Side-chain swaps in a minibinder against a Bacillales tetratrico peptide repeat protein

The target is the tetratrico peptide repeat group 5 domain-containing protein from Bacillales, or possibly one domain of it.

Target sequence: MKELTPEHPELEREIIGTVEAGNVLNETQQHEQALIYYDQAWGMLPEPKTDWEIASWIASCHVNAHMDLEQFTLAKPWAEIALQTRGSDINTGPVIDLGIVCMRLEQHDEAFAYLEQAYVYGKERAFQGSPRDVLQYYKEQKAKRERN

Starting minibinder sequence: MLDEALAKRVLRGLWPDAETITAELQEPNVWAAIVRMASGRERYFTVYADDDDPSIVKAMEHSR

Computed backbone of the complex, before any changes:
Amino acid sequence: MKELTPEHPELEREIIGTVEAGNVLNETQQHEQALIYYDQAWGMLPEPKTDWEIASWIASCHVNAHMDLEQFTLAKPWAEIALQTRGSDINTGPVIDLGIVCMRLEQHDEAFAYLEQAYVYGKERAFQGSPRDVLQYYKEQKAKRERN
Amino acid sequence: MLDEALAKRVLRGLWPDAETITAELQEPNVWAAIVRMASGRERYFTVYADDDDPSIVKAMEHSR
């Protein structure tokens, strides 16, 4: 994965500022307006957009806003991008997000696979910051699958 | 024991070009850390001693 600095330092600052403006809106429940800023930040990336590590952060922001709007079908492709472009395996956020989106879409085999990947890495810590029902769902699925 | 210096050293190894690394103790052997890049981007981590083998230090990045 590439970083925008040192080749594009001013562009990186503009992208960061645009995402942060979207985050302020998202934290104040203005999710549709936040998505406009995240789309703007995404549009600033040089092609191919998925070559950049920062693409993972922008994609994760889209996921958060779409999940808060309960738009799980729209969230899923962004969650896939966030996972594809993460810079390292220690970033469990994209794995958890994709697992949650699959869970909400009732795609249980896929959801379990992603949530188990996160659990293997960080156990309960990987689920901190996610809704409480997600870890509970994972543990219920795990128990059910081990009985069969 | 996972102290502040070790937590920062682990993150410096992962982010050698970081401008600053700060860490705040959350619980015994658990640190909340911020890595700030020269670009102004901040990345957020938990650095902790592994529950099964406390001699292993792990890091986990959080989405913001």

Every structure and outcome here comes from prediction, and none has been measured.

Mutant 1. The swap M60L changes a residue on the binder's fourth strand, where methionine rests against the target's Y121, G122, R125 and A126. It is predicted to be harmless but brings no gain, so the starting design stays. Leucine keeps Y121, R125 and A126 and trades G122 for T92. In this setting, a hydrophobic side chain of similar size seems to fill the space about as well.

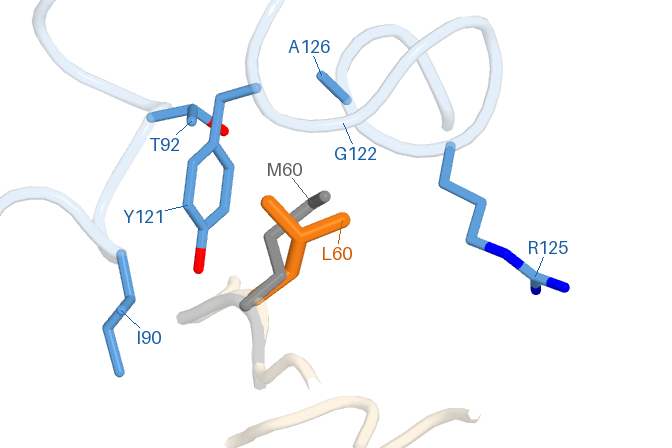
M60L is shown with target I90, T92, Y121, G122, R125 and A126; in the close-ups the old side chain is gray, the new one orange and the target's residues blue. Dashes in these pictures mark polar contacts in a single prediction; the description keeps to bonds found in a majority of the models.

Mutant 2. On the binder's third strand, R41I replaces an arginine that lies against the target's I16 and W57 and forms a salt bridge with its E53. The swap is expected to hurt and is dropped. Isoleucine touches target I16 and I54 but loses W57 and the salt bridge, and binder K58 slips off target Y121. Arginine probably suits this spot because its long stem covers nonpolar surface while its tip pairs with an acid, and isoleucine can do only the first.

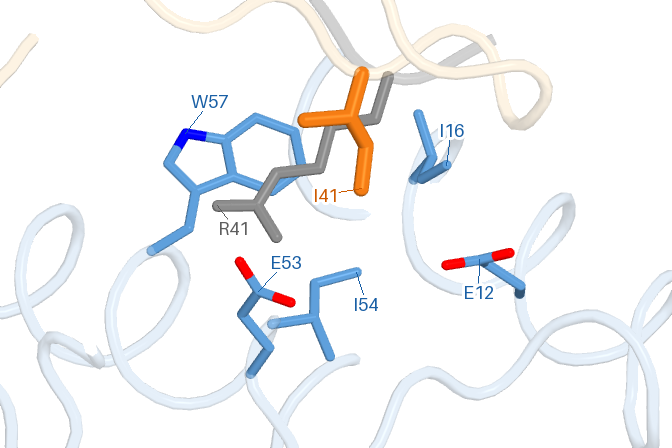
R41I is shown with target E12, I16, E53, I54 and W57.

Mutant 3. G40A and E61K are made together. Binder G40, on the third strand, has no lasting contact with the target. Binder E61, on the fourth, makes a backbone-to-backbone hydrogen bond with target I90 and leans on I90 and N91. The pair is predicted to destabilize the complex and is not kept. Alanine finds no partner, lysine preserves the contacts of E61, and binder S39 loses touch with target E12. The cost could lie in restricting a flexible glycine or in reversing a charge, and this mutant cannot separate the two.

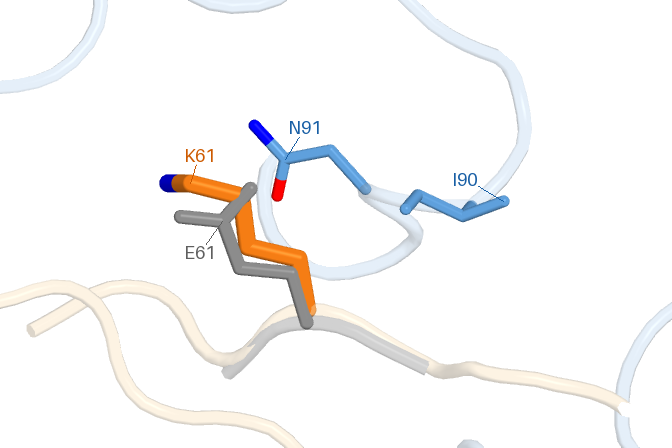
E61K is shown with target I90 and N91.

Mutant 4. R43L alters the binder's other arginine in a salt bridge with target E53, also on the third strand. The prediction is that it is very harmful, and R43 stays. Leucine makes no lasting contact with the target, and the damage spreads: binder R41 comes away from target I16, and binder K58 from target Y121. The charge pair may therefore help to seat the whole binder, which a shorter, neutral side chain cannot do.

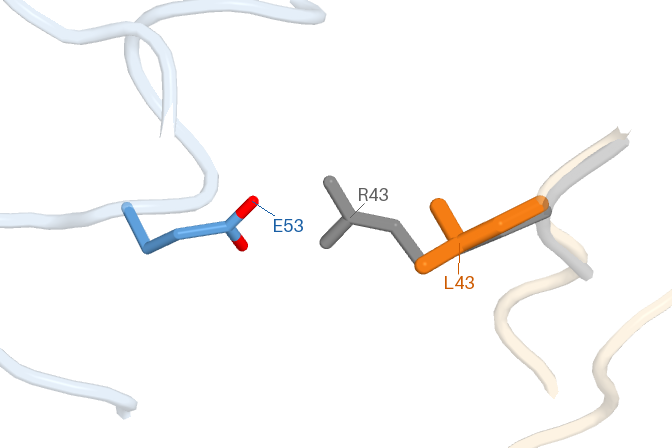
R43L is shown with target E53.

Mutant 5. G40I and E61V put branched hydrophobic residues in place of the binder's noncontacting glycine and the glutamate that sits on target I90 and N91. Together they are expected to hurt badly, and both are discarded. Valine retains the contacts of E61, while isoleucine meets target R13 and I16 and hydrogen-bonds through its backbone to E12. Binder R43 gains a salt bridge with target E3, and binder S39 exchanges its packing against E12 for a hydrogen bond. However, binder R41 loses target I16 and binder K58 no longer lies against Y121. The new contacts may come at the price of a poorer overall fit, though neither swap can be blamed alone.

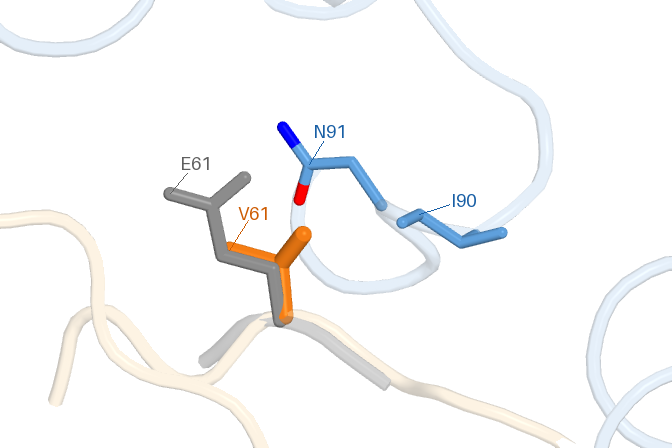
E61V is shown with target I90 and N91.

Mutant 6. E61K, at the position beside target I90 and N91, is now combined with R64H at the binder's C-terminus, where arginine only grazes target W57. This combination is predicted to be harmful, so the starting design remains the best design so far. Lysine holds the same contacts as glutamate, and histidine brushes target N23 and W57, which does little to explain the result. Every mutant that replaces E61 has fared worse, which casts suspicion on that change, but each carries a second swap.

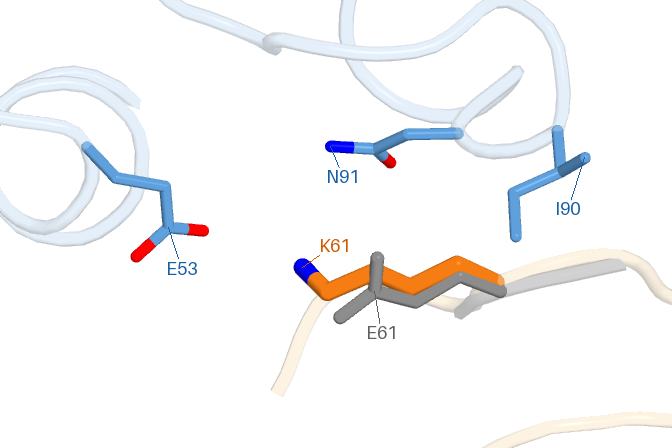
E61K is shown with target E53, I90 and N91.

Mutant 7. E42K reverses the charge of a third-strand residue that lies between the binder's R41 and R43 and does not itself engage the target. The swap is predicted to stabilize the complex, and this mutant becomes the best design so far. Lysine does not engage the target either, so contacts offer no explanation. One possibility is that a more positive strand is better matched to the acidic surface around target E53.

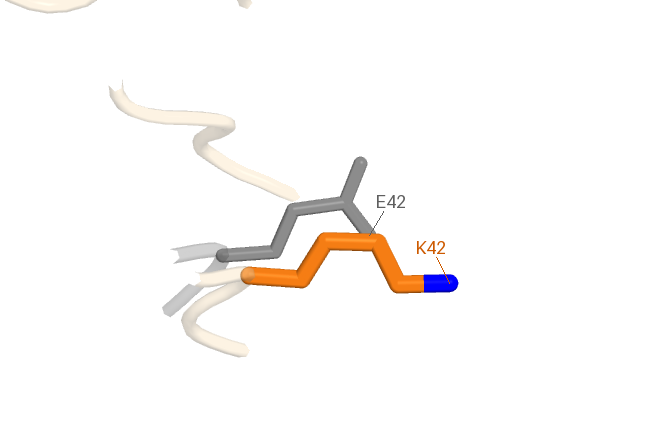
E42K is shown, with no target residue near enough to draw.

Mutant 8. In the binder's first helix, R9A trims an arginine that has no regular partner on the target. It is expected neither to help nor to hurt, and is not carried forward. Alanine also stays clear of the target, and binder M60 loses its contact with target G122 at no apparent cost. This helix position seems to contribute little to the interface.

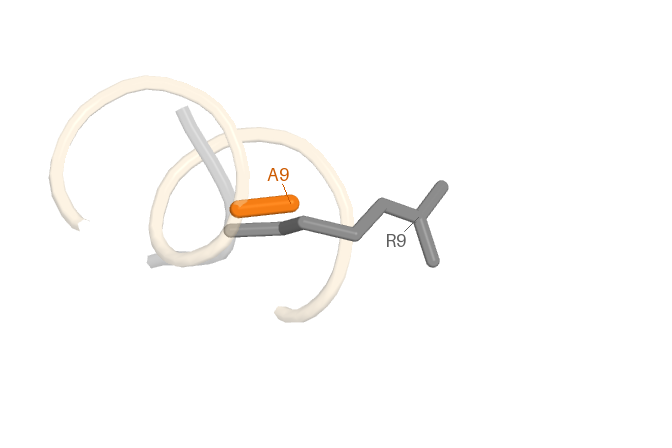
R9A is shown, with no target residue near enough to draw.

Mutant 9. D52L removes a binder loop aspartate that forms a salt bridge with target K123. The change is predicted to be harmless, with no benefit either, and D52 is retained. The salt bridge disappears and leucine finds nothing in its place. A charge pair between two loops may be so exposed to water that it adds little, in contrast to the pair between binder R43 and target E53.

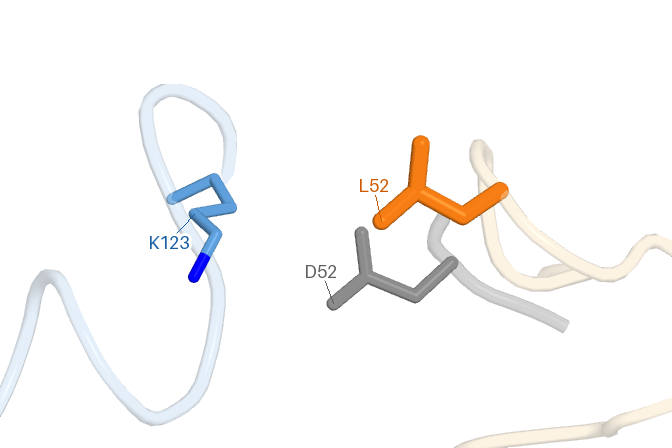
D52L is shown with target K123.

Mutant 10. M37E places an acid on the binder's second strand, where methionine makes no persistent contact with the target. The predicted effect is neutral, so the best design so far is unchanged. Glutamate makes no such contact either, which probably explains why the position tolerates both a nonpolar and a charged side chain.

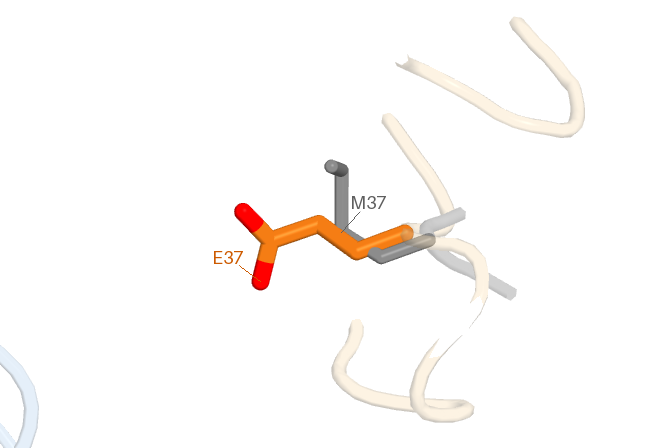
M37E is shown, with no target residue near enough to draw.

Mutant 11. M60W brings a large aromatic ring to the spot where the binder's methionine meets target Y121, G122, R125 and A126. It is predicted to destabilize the complex severely and is rejected. Tryptophan touches T92, R125 and A126 but loses Y121 and G122. Binder Y48 gains a hydrogen bond to the backbone of target Y121, while binder E61 stops leaning on target I90 and the salt bridge from binder D52 to K123 breaks. Since leucine was tolerated, the likely problem is a ring too bulky and rigid for the space.

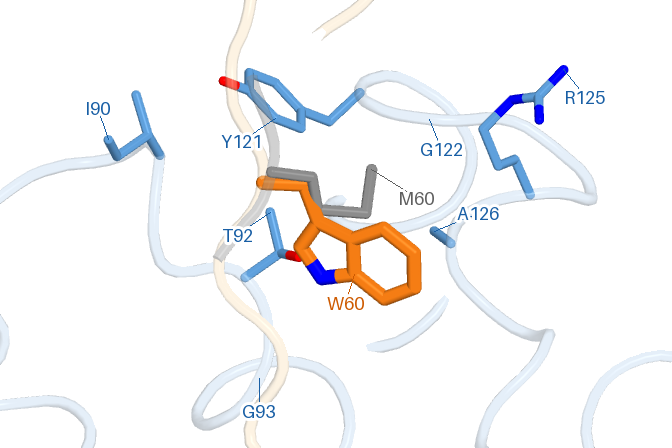
M60W is shown with target I90, T92, G93, Y121, G122, R125 and A126.

Mutant 12. Y48L replaces the third-strand tyrosine that lies against target R125. This swap is expected to hurt, and tyrosine stays. Leucine hardly reaches R125, which loses its salt bridge with binder D51 and pairs with binder E27 instead. Binder M60 gains a contact with target T92, and binder E61 a backbone hydrogen bond to it, without making up the difference. An aromatic face probably supports the arginine's flat, charged end in a way that leucine cannot.

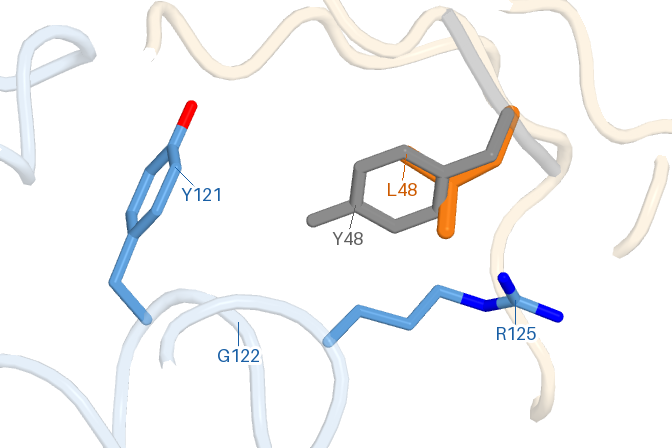
Y48L is shown with target Y121, G122 and R125.

Mutant 13. A59P and S63N are introduced together. Binder A59, on the fourth strand, hydrogen-bonds through its backbone to target Y121, and binder S63, in the tail, lightly touches target S60, N91, G93 and P94. The pair is predicted to be helpful, and both swaps join E42K in the best design so far. Proline keeps the bond to Y121 and adds packing against target I90. Asparagine rests on target S60 and hydrogen-bonds to S60, N91 and both the side chain and backbone of S56. Binder M60 shifts from target G122 to T92. Proline may stiffen the strand, and the amide seems well matched to this polar patch, but the credit cannot be divided between them.

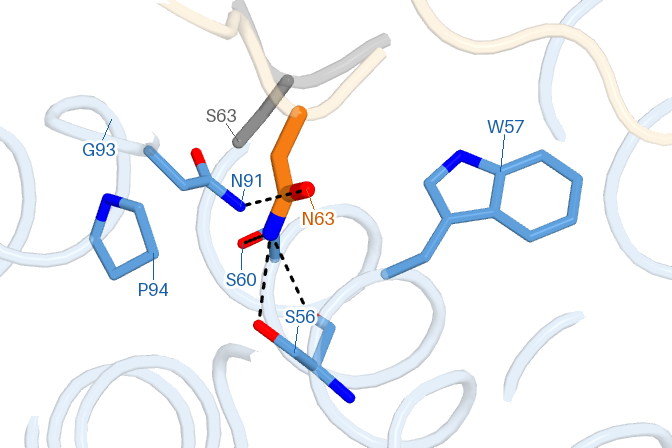
S63N is shown with target S56, W57, S60, N91, G93 and P94.

Mutant 14. Y48W puts a larger ring in place of the binder tyrosine that rests on target R125. The swap is predicted to be harmless, no better and no worse, and is not adopted. Tryptophan holds on to R125 and extends to target Y121 and G122. That fits the idea that this position needs an aromatic ring, although the wider coverage yields no predicted gain.

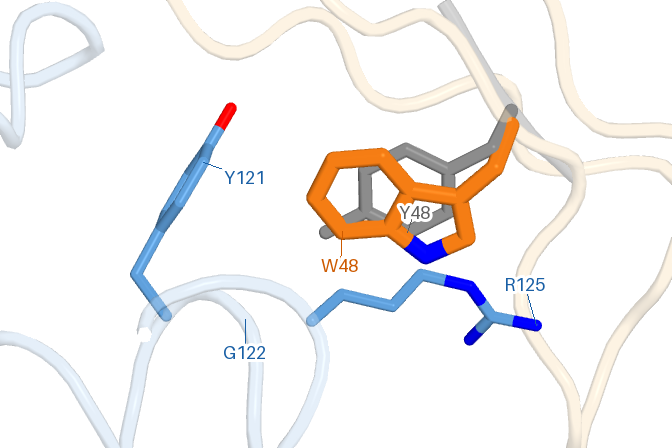
Y48W is shown with target Y121, G122 and R125.

Mutant 15. M60L is tried again, now beside P59 and with the methionine touching target T92, Y121, R125 and A126. This time it is predicted to be harmful, and M60 is kept. Leucine maintains T92, Y121 and R125 but loses A126, which it reached in mutant 1. The swaps adopted since then may have reshaped the site so that only the longer, more flexible methionine spans it. Tolerance of a swap can thus depend on the rest of the design.

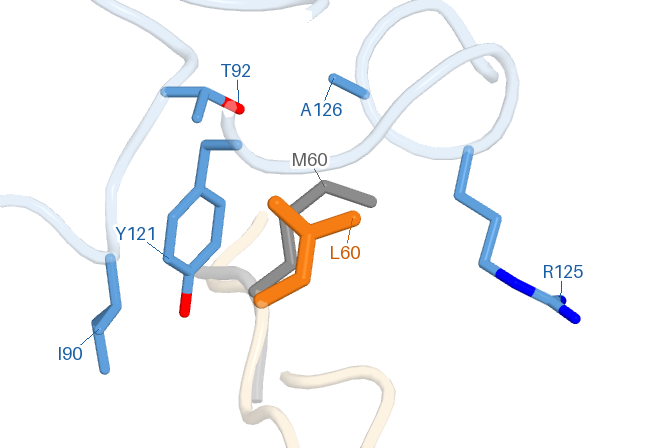
M60L is shown with target I90, T92, Y121, R125 and A126.

Mutant 16. Y48F takes the hydroxyl off the binder tyrosine next to target R125. It is expected to help, and the mutant becomes the best design so far. Phenylalanine lies against target Y121 and G122 as well as R125, and binder N63 picks up a contact with target P94. Tryptophan reached the same residues without a benefit, so those contacts alone do not explain the result. A compact, wholly nonpolar ring may settle in more snugly, with no polar group to bury.

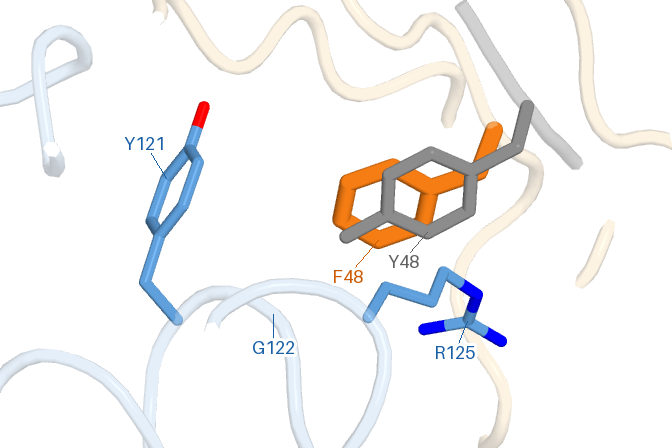
Y48F is shown with target Y121, G122 and R125.

Mutant 17. D51E lengthens the binder loop aspartate that forms a salt bridge with target R125. It comes with N63K, which replaces the asparagine that hydrogen-bonds to target S56, S60 and N91 and rests on S60 and P94. The two together are predicted to destabilize the complex, and neither is kept. Glutamate loses the bridge and sits near the like charge of target E124. Lysine gives up the asparagine's contacts for packing and a salt bridge with target D97, and binder F48 loses target G122. Either longer side chain may overshoot its original partners, and their separate effects are unknown.

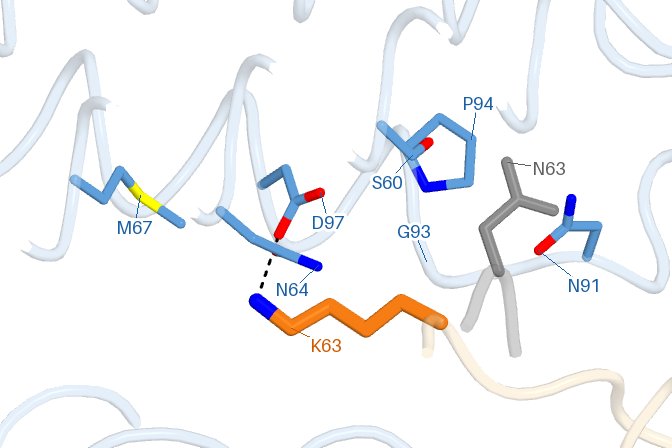
N63K is shown with target S60, N64, M67, N91, G93, P94 and D97.

The best design overall is mutant 16, which carries E42K, Y48F, A59P and S63N. It is predicted to form a far better complex than the starting design, and its interface is modelled with confidence.

Final minibinder sequence: MLDEALAKRVLRGLWPDAETITAELQEPNVWAAIVRMASGRKRYFTVFADDDDPSIVKPMEHNR

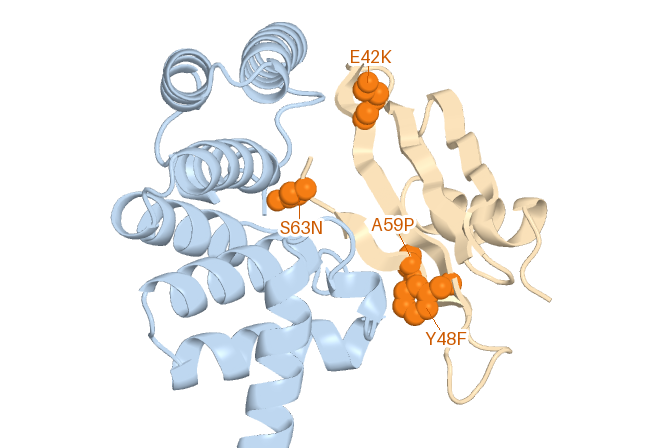
The whole final complex is shown with the target in pale blue, the binder in pale orange and the side chains that differ from the start as orange spheres.

Against this target, the predictions favor arginines at binder positions 41 and 43, both paired with target E53, with R41 also covering I16, I54 and W57. Beside them, lysine is preferred to glutamate at 42 despite making no direct contact. Around target Y121 and R125, the predictions favor an aromatic ring at binder position 48, ideally phenylalanine, and a flexible methionine at 60, with K58 on Y121 and D51 paired with R125. They favor P59 and N63 as a pair, the proline against target I90 and the amide bonded to target S56, S60 and N91. Binder E61, whose backbone bonds to target I90 and T92, is best left in place, as is G40, although neither was changed alone.

The swaps to avoid, by these predictions, are branched hydrophobic residues at binder positions 41 and 43, leucine at 48, tryptophan at 60, leucine at 60 once the favored neighbors are in place, and D51E combined with N63K. Binder positions 9, 37 and 52 each tolerated the swap tried there and appear to matter little to the interface.